# Substitutions in a nanobody designed against an antibiotic biosynthesis monooxygenase

Target, an antibiotic biosynthesis monooxygenase from Alphaproteobacteria: MPFAITVDFELAEGAREEFLKLVKANAAASVRDEPGCSRFDVLTPRGVGGGGDRVFLYEIYDDRTAFEAHLRTPHFADFDSATRPLVRRKTVVEFDVSEGGAP

Starting nanobody binder, numbered sequentially along the chain: QVQLVESGGGSVQAGGSLRLSCAASGNTDSIKTMGWFRQGPGKEREGVASIWTGYDLPYYTDSVKGRFTISQDNAKNTIYLQMNSLKPEDTAMYFCAGSNEIIGFVIREEDYDYWGRGTQVTVSS

Structure prediction before any mutation:
Amino acid sequence: MPFAITVDFELAEGAREEFLKLVKANAAASVRDEPGCSRFDVLTPRGVGGGGDRVFLYEIYDDRTAFEAHLRTPHFADFDSATRPLVRRKTVVEFDVSEGGAP
Amino acid sequence: QVQLVESGGGSVQAGGSLRLSCAASGNTDSIKTMGWFRQGPGKEREGVASIWTGYDLPYYTDSVKGRFTISQDNAKNTIYLQMNSLKPEDTAMYFCAGSNEIIGFVIREEDYDYWGRGTQVTVSS
């Protein structure tokens, strides 16, 4: 059963441009270099207000073990370390995928 | 009902080492992050280190990086804090804490649901 991860980032003031550069690099490397990562979406809120200070990730892995492997990659380590000063809060939620939608 | 009990505090000369333990009991299945906080004399309680217990992924505040190591023994529902190269400014009451959420980076007390009573660490110069 596929294993999904969501990540909700609340960014420090002024951090959006640099954070998006870093997270997009991590997303690309995750899909490119990890056989167990099939999806890594970087989402930003639509509309008015403080949408620029929030970034949401939706990630799909083959299973929990594939996500554990992701956490050991050098691209994750680089991303995690570089983004620490850019983030006020990082919240991660785990899901089992009950029903997948076709693209 | 989660109970957290710290042990291993004490007095040590600067440059010395101590190892703290925190045993969790009760309904521990919901705990996803555990961590250590400390409160020095006249100071607010601050985060020291945390660990995602399901993934064994640690985080540290800058002032303890390279000197302190958080670890866990999941079979015993216990986390540890190995404190090396201790300094007088590390003197504090150290608290174990647990959260039902996977919380990263900034170790803030408002993100934690369960707390121990604390164990005193005193580092003399």

All structures and binding effects described here came from computation, not experiment.

## Step 1: L57F + Y59R + I102W

L57F + Y59R + I102W was predicted to destabilize the complex greatly relative to the starting design, which remained the template. Originally, the binder's CDR2 residues L57 and Y59 lay against the target's helical F76 and R84, respectively. Its CDR3 residue I102 paired backbones with the target's strand residue V92 and contacted E94. The variant could not be placed reliably, and no single substitution could be blamed.

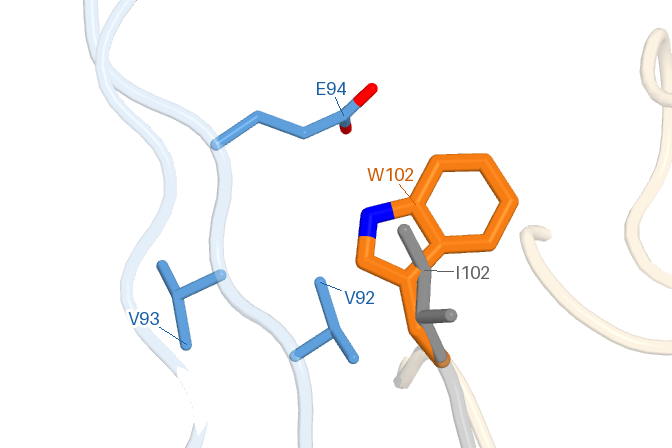
I102W near target V92 and E94, with the variant laid onto the earlier pose (old side chain gray, new one orange, target residues blue). Each close-up shows one of several predicted models, with close polar atoms joined by dashes; some don't hold up in repeat predictions, and the text doesn't count them.

## Step 2: Y55F + I102Y + F105W

Y55F + I102Y + F105W came out far behind the template in the prediction. Besides altering binder position 102, it removed a hydroxyl from Y55 in CDR2 and enlarged F105 in CDR3, which had rested against target D80, R84, V87 and K90. No dependable binding mode emerged, so the new contacts were unknown.

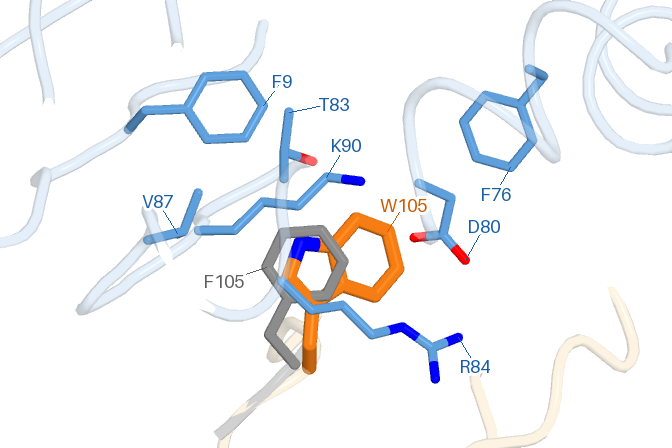
F105W with target D80, R84, V87 and K90.

## Step 3: Y55F

Y55F alone was predicted to destabilize the complex severely, leaving its arrangement uncertain. Binder Y55 had nestled among the target's helical R64, F67, E68 and L71 and hydrogen-bonded to E94 on a strand. Because phenylalanine keeps the ring but lacks the hydroxyl, that polar link was probably essential.

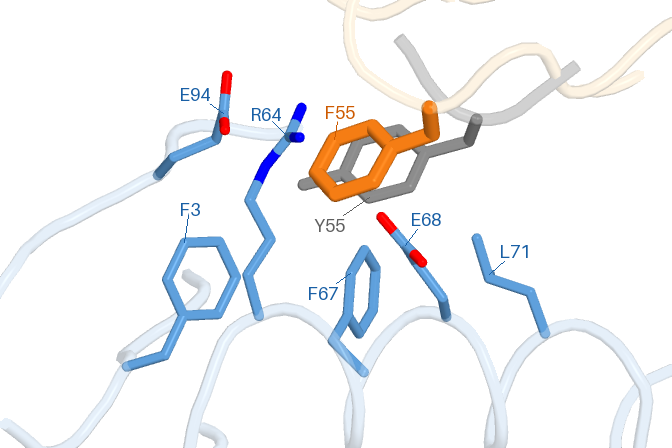
Y55F with target R64, F67, E68, L71 and E94.

## Step 4: E101I

E101I came out ahead in the prediction and became the template. The binder's CDR3 glutamate had formed a salt bridge with target R89, whereas isoleucine only grazed R89 and T91. Binder W52 gained contact with target K90. These contacts did not clearly explain the gain, although a β-branched residue might favor the extended backbone that pairs with the target strand.

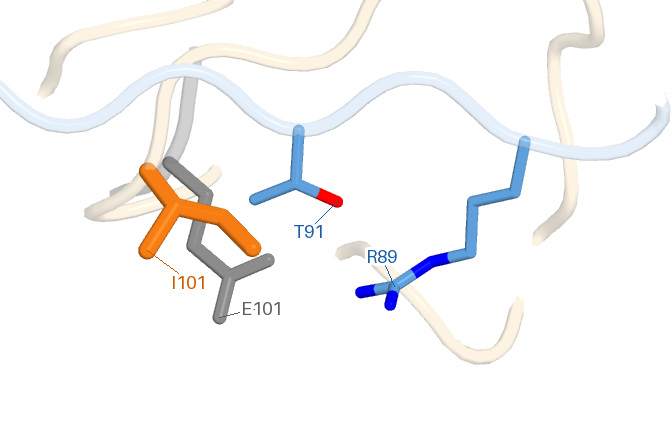
E101I with target R89 and T91.

## Step 5: Y55S + V106L + R108W

With Y55S + V106L + R108W, the design fell far behind in the prediction and had no reliable placement. In the template's CDR3, V106 had contacted target R88, and R108 had lain against target R89 despite their like charges. Serine's hydroxyl probably could not reach as far as that of binder Y55, but the substitutions were not separated.

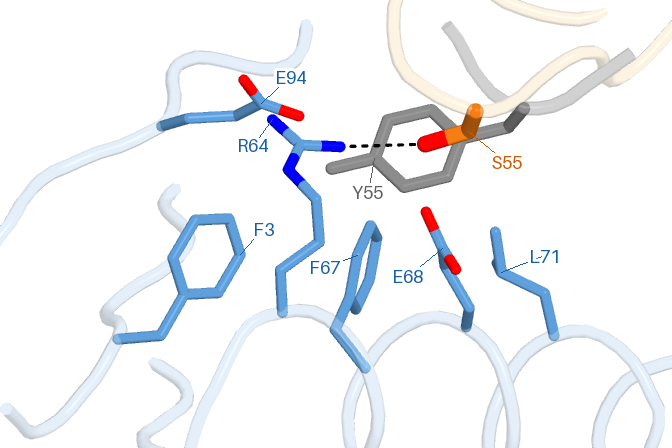
Y55S with target R64, F67, E68, L71 and E94.

## Step 6: F105Y

F105Y was predicted to stabilize the complex and joined E101I in the template. The binder's ring kept its contacts with target D80, R84, V87 and K90 and also met T83, while the new hydroxyl allowed hydrogen bonds to D80 and T83. Tyrosine apparently suited a site offering both nonpolar surface and polar partners.

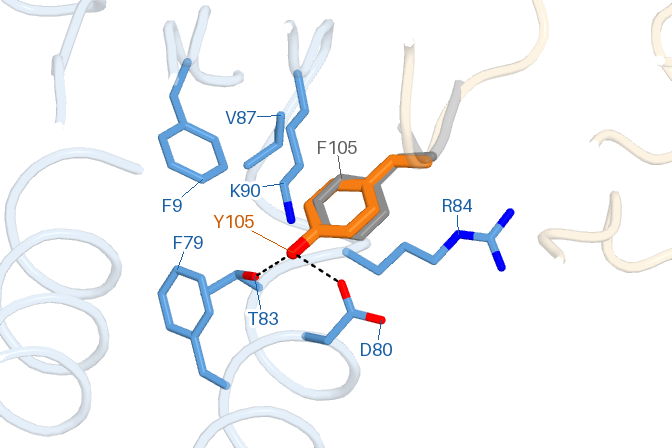
F105Y with target D80, T83, R84, V87 and K90.

## Step 7: D111R

D111R came out behind in the prediction and was dropped. The binder's CDR3 aspartate had formed a salt bridge with target R89. Arginine lay against R89 and hydrogen-bonded to target T91, but replacing attraction with repulsion probably outweighed this. Binder Y55 also lost a hydrogen bond it had made to target R64 in the template.

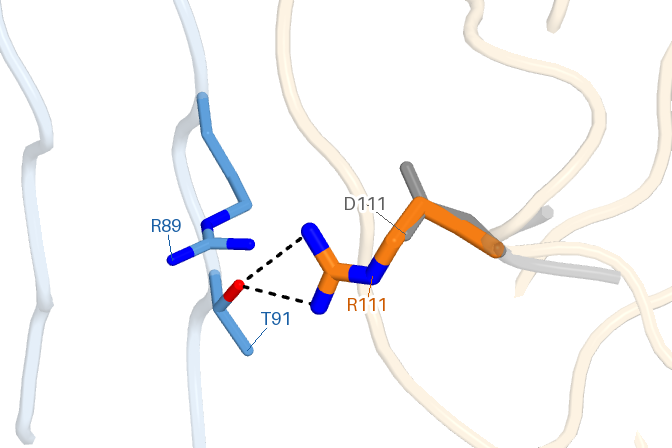
D111R with target R89 and T91.

## Step 8: K32Y + W52E + Y55E

A large destabilization of the complex was predicted for K32Y + W52E + Y55E, so the template stood. In the binder's CDR1, K32 had formed a salt bridge with target E94, whereas tyrosine found no lasting partner. Binder E52 and E55 formed salt bridges with target K90 and R64, respectively, but most contacts of the former aromatic rings vanished, and E55 sat near the like-charged target E94. The new ion pairs seemed a poor exchange for those rings.

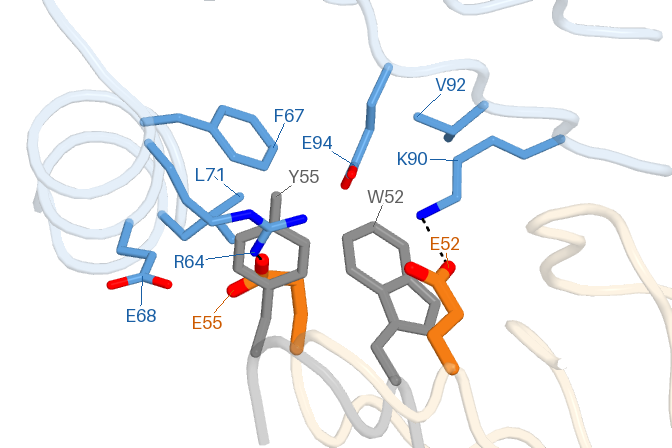
Y55E and W52E with target R64, L71, K90, V92 and E94.

## Step 9: Y105H

Y105H came out about level in the prediction, and the template kept tyrosine. The binder's histidine lost target T83 but retained the hydrogen bond to D80 and the contacts with R84, V87 and K90. A polar ring that reached D80 appeared sufficient.

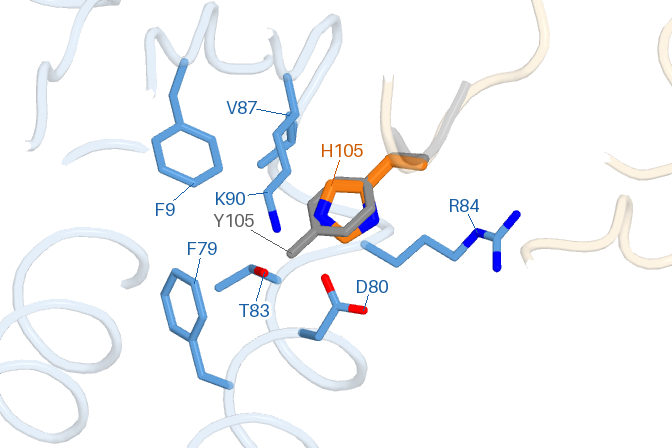
Y105H with target D80, T83, R84, V87 and K90.

## Step 10: G54R + L57Y + R108P

G54R + L57Y + R108P was predicted to stabilize the complex, and all three substitutions entered the template. Binder Y57 kept leucine's contact with target F76, reached L71 and hydrogen-bonded to D80. In CDR2, R54 lay against the like-charged target R64, replacing glycine's backbone hydrogen bond to it. P108, like the arginine before it, made only marginal contact. Binder Y105 also gained a hydrogen bond to the backbone of target D80. Y57 offered the most plausible explanation, but this step did not isolate it.

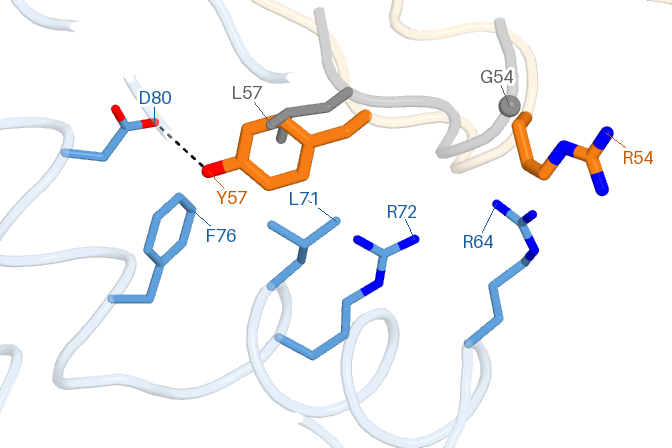
L57Y and G54R with target R64, L71, F76 and D80.

## Step 11: Y59I + I101T + I103T

Y59I + I101T + I103T came out behind in the prediction and was not retained. Binder Y59, which in the template lay against target D80 and hydrogen-bonded to it, became an isoleucine that merely brushed target R84. In CDR3, T101 lost isoleucine's faint contacts, while T103 turned a light touch on target K90 into a hydrogen bond to its backbone. Losing the D80 interaction may have outweighed that gain.

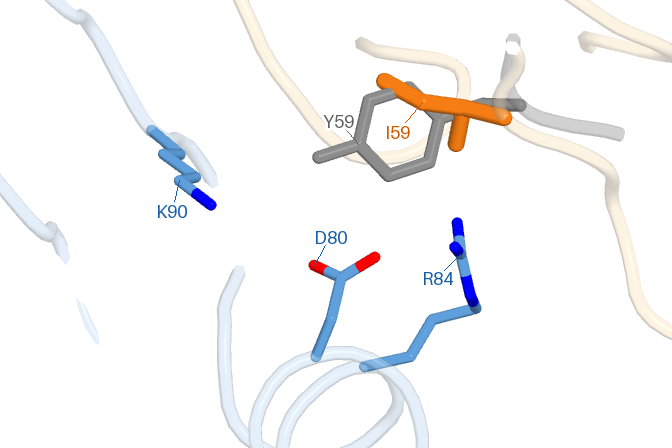
Y59I with target D80, R84 and K90.

## Step 12: Y57L

The reversion Y57L was predicted to destabilize the complex, so tyrosine stayed. The binder's leucine only skimmed target F76, losing the contact with L71 and the hydrogen bond to D80. This isolated a contribution from Y57, probably because it spanned both the hydrophobic patch and the acid beside it.

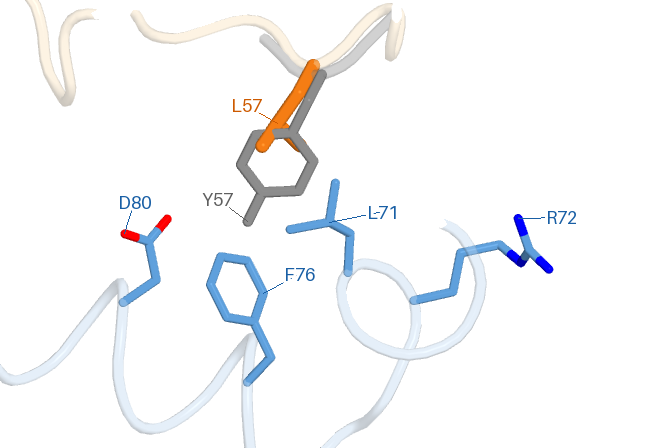
Y57L with target L71, F76 and D80.

## Step 13: R54L + Y57D + I107Q

R54L + Y57D + I107Q finished far behind the template in the prediction. Binder L54 contacted target E68 instead of R64, and position 107 in CDR3 remained peripheral. Binder D57 formed a salt bridge with target R84 but gave up L71 and F76 and brought a negative charge near D80. Binder Y59 also lost its hold on target D80, suggesting that the added acid disturbed this cluster.

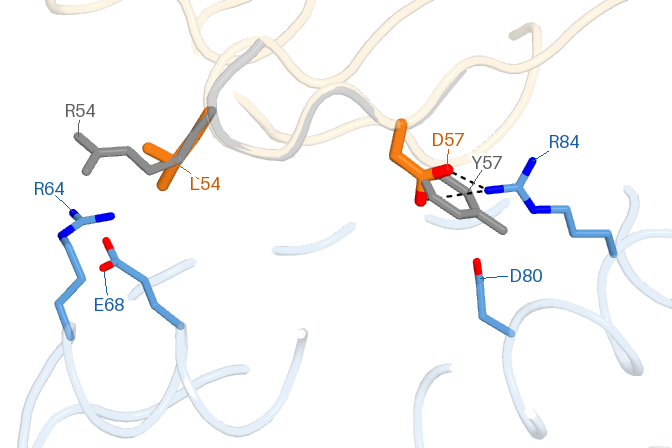
Y57D and R54L with target R64, E68, D80 and R84, with the old binder laid onto the new pose.

## Step 14: Y57A + Y59F + Y105I

Y57A + Y59F + Y105I was predicted to destabilize the complex markedly and was discarded. Each of these binder tyrosines had hydrogen-bonded to target D80, and none of the replacement side chains could. F59 still lay against target F76 and D80, but A57 and I105 scarcely reached L71 and R84, respectively. Lost hydrogen bonds and lost ring contacts probably both contributed.

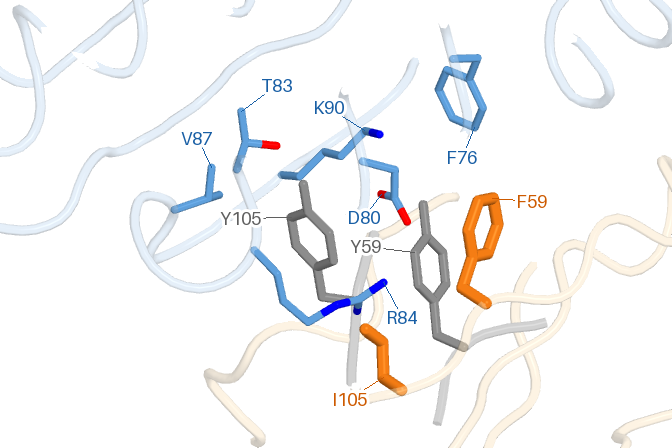
Y105I and Y59F with target F76, D80, R84, V87 and K90.

## Step 15: Y55G

Y55G came out far behind the template in the prediction, with no credible docking arrangement. Glycine removed both the binder ring seated against the target helix and the hydroxyl available to target R64 and E94. The result agreed with Y55F in pointing to a need for the whole tyrosine.

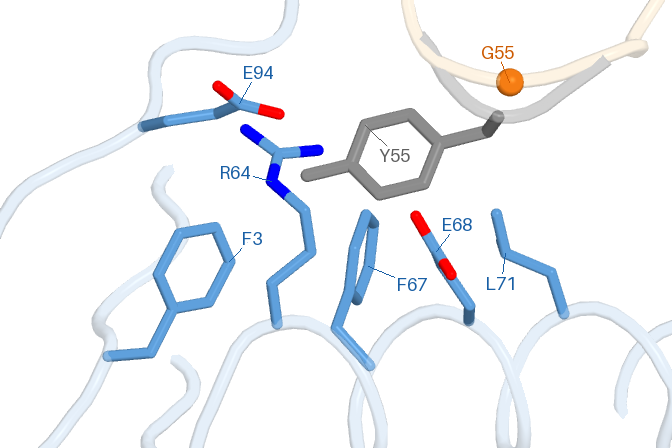
Y55G with target R64, F67, E68, L71 and E94.

## Step 16: Y59R

Y59R was predicted to destabilize the complex and was not kept. The binder's arginine replaced tyrosine's hydrogen bond and ring contact to target D80 with a salt bridge, while binder Y105 lost its hydrogen bonds to D80. Arginine may have competed for the acid, whereas tyrosine shared it.

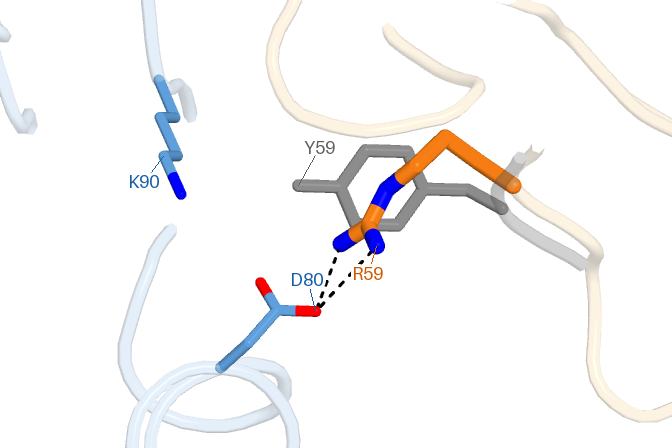
Y59R with target D80 and K90.

## Step 17: R54Y + Y57N + I102L

R54Y + Y57N + I102L trailed the template in the prediction. Binder Y54 still met target R64, and L102 preserved isoleucine's backbone pairing and contacts at target V92 and E94. Binder N57, however, held no persistent contact, and Y105 lost its hydrogen bonds to target D80. Given the Y57L result, removing Y57 was the likeliest cause.

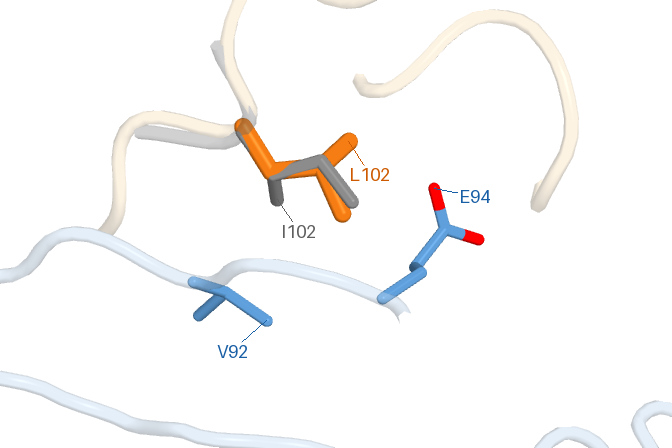
I102L with target V92 and E94.

## Step 18: I102F

I102F left the predicted stability of the complex about unchanged, and the template kept isoleucine. The binder's phenylalanine maintained the backbone pairing with target V92 and the contacts with V92 and E94, although the salt bridge from binder K32 to E94 disappeared. Since the pairing used main-chain atoms, it could plausibly tolerate a different hydrophobic side chain.

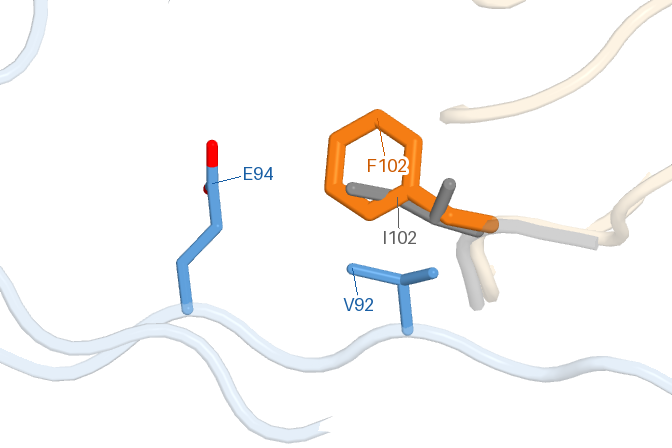
I102F with target V92 and E94.

## Final design and target preferences

The best design was the template from step 10, carrying G54R + L57Y + E101I + F105Y + R108P. It came out far ahead of the starting design in the prediction, with a confidently modelled interface.

Final sequence: QVQLVESGGGSVQAGGSLRLSCAASGNTDSIKTMGWFRQGPGKEREGVASIWTRYDYPYYTDSVKGRFTISQDNAKNTIYLQMNSLKPEDTAMYFCAGSNIIIGYVIPEEDYDYWGRGTQVTVSS

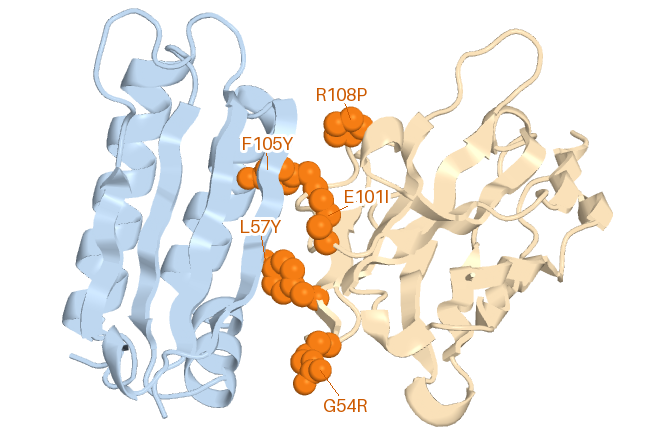
The whole final complex, with the target pale blue, the binder pale orange and side chains that differ from the start as orange spheres.

The predictions favored tyrosine most strictly at binder position 55, with its ring against the target helix from R64 to L71 and its hydroxyl reaching E94. They also favored uncharged, hydrogen-bonding rings around target D80: tyrosine at binder position 57, which also covered target L71 and F76, tyrosine at 59, and tyrosine or histidine at 105.

Along the target strand, the preferred designs paired the backbones of binder residues 102 and G104 with target V92 and K90. Isoleucine or phenylalanine served at binder position 102, isoleucine did better than glutamate at 101, and aspartate was preferred to arginine at 111, opposite target R89. Binder W52 covered target L71 and V92, although neither its contribution nor those of R54 and P108 were isolated.

The predictions disfavored removing the hydroxyl or ring of binder Y55, shrinking Y57, and placing a positive charge at 111. They also argued against trading aromatic contacts for salt bridges, since every variant that did so came out behind.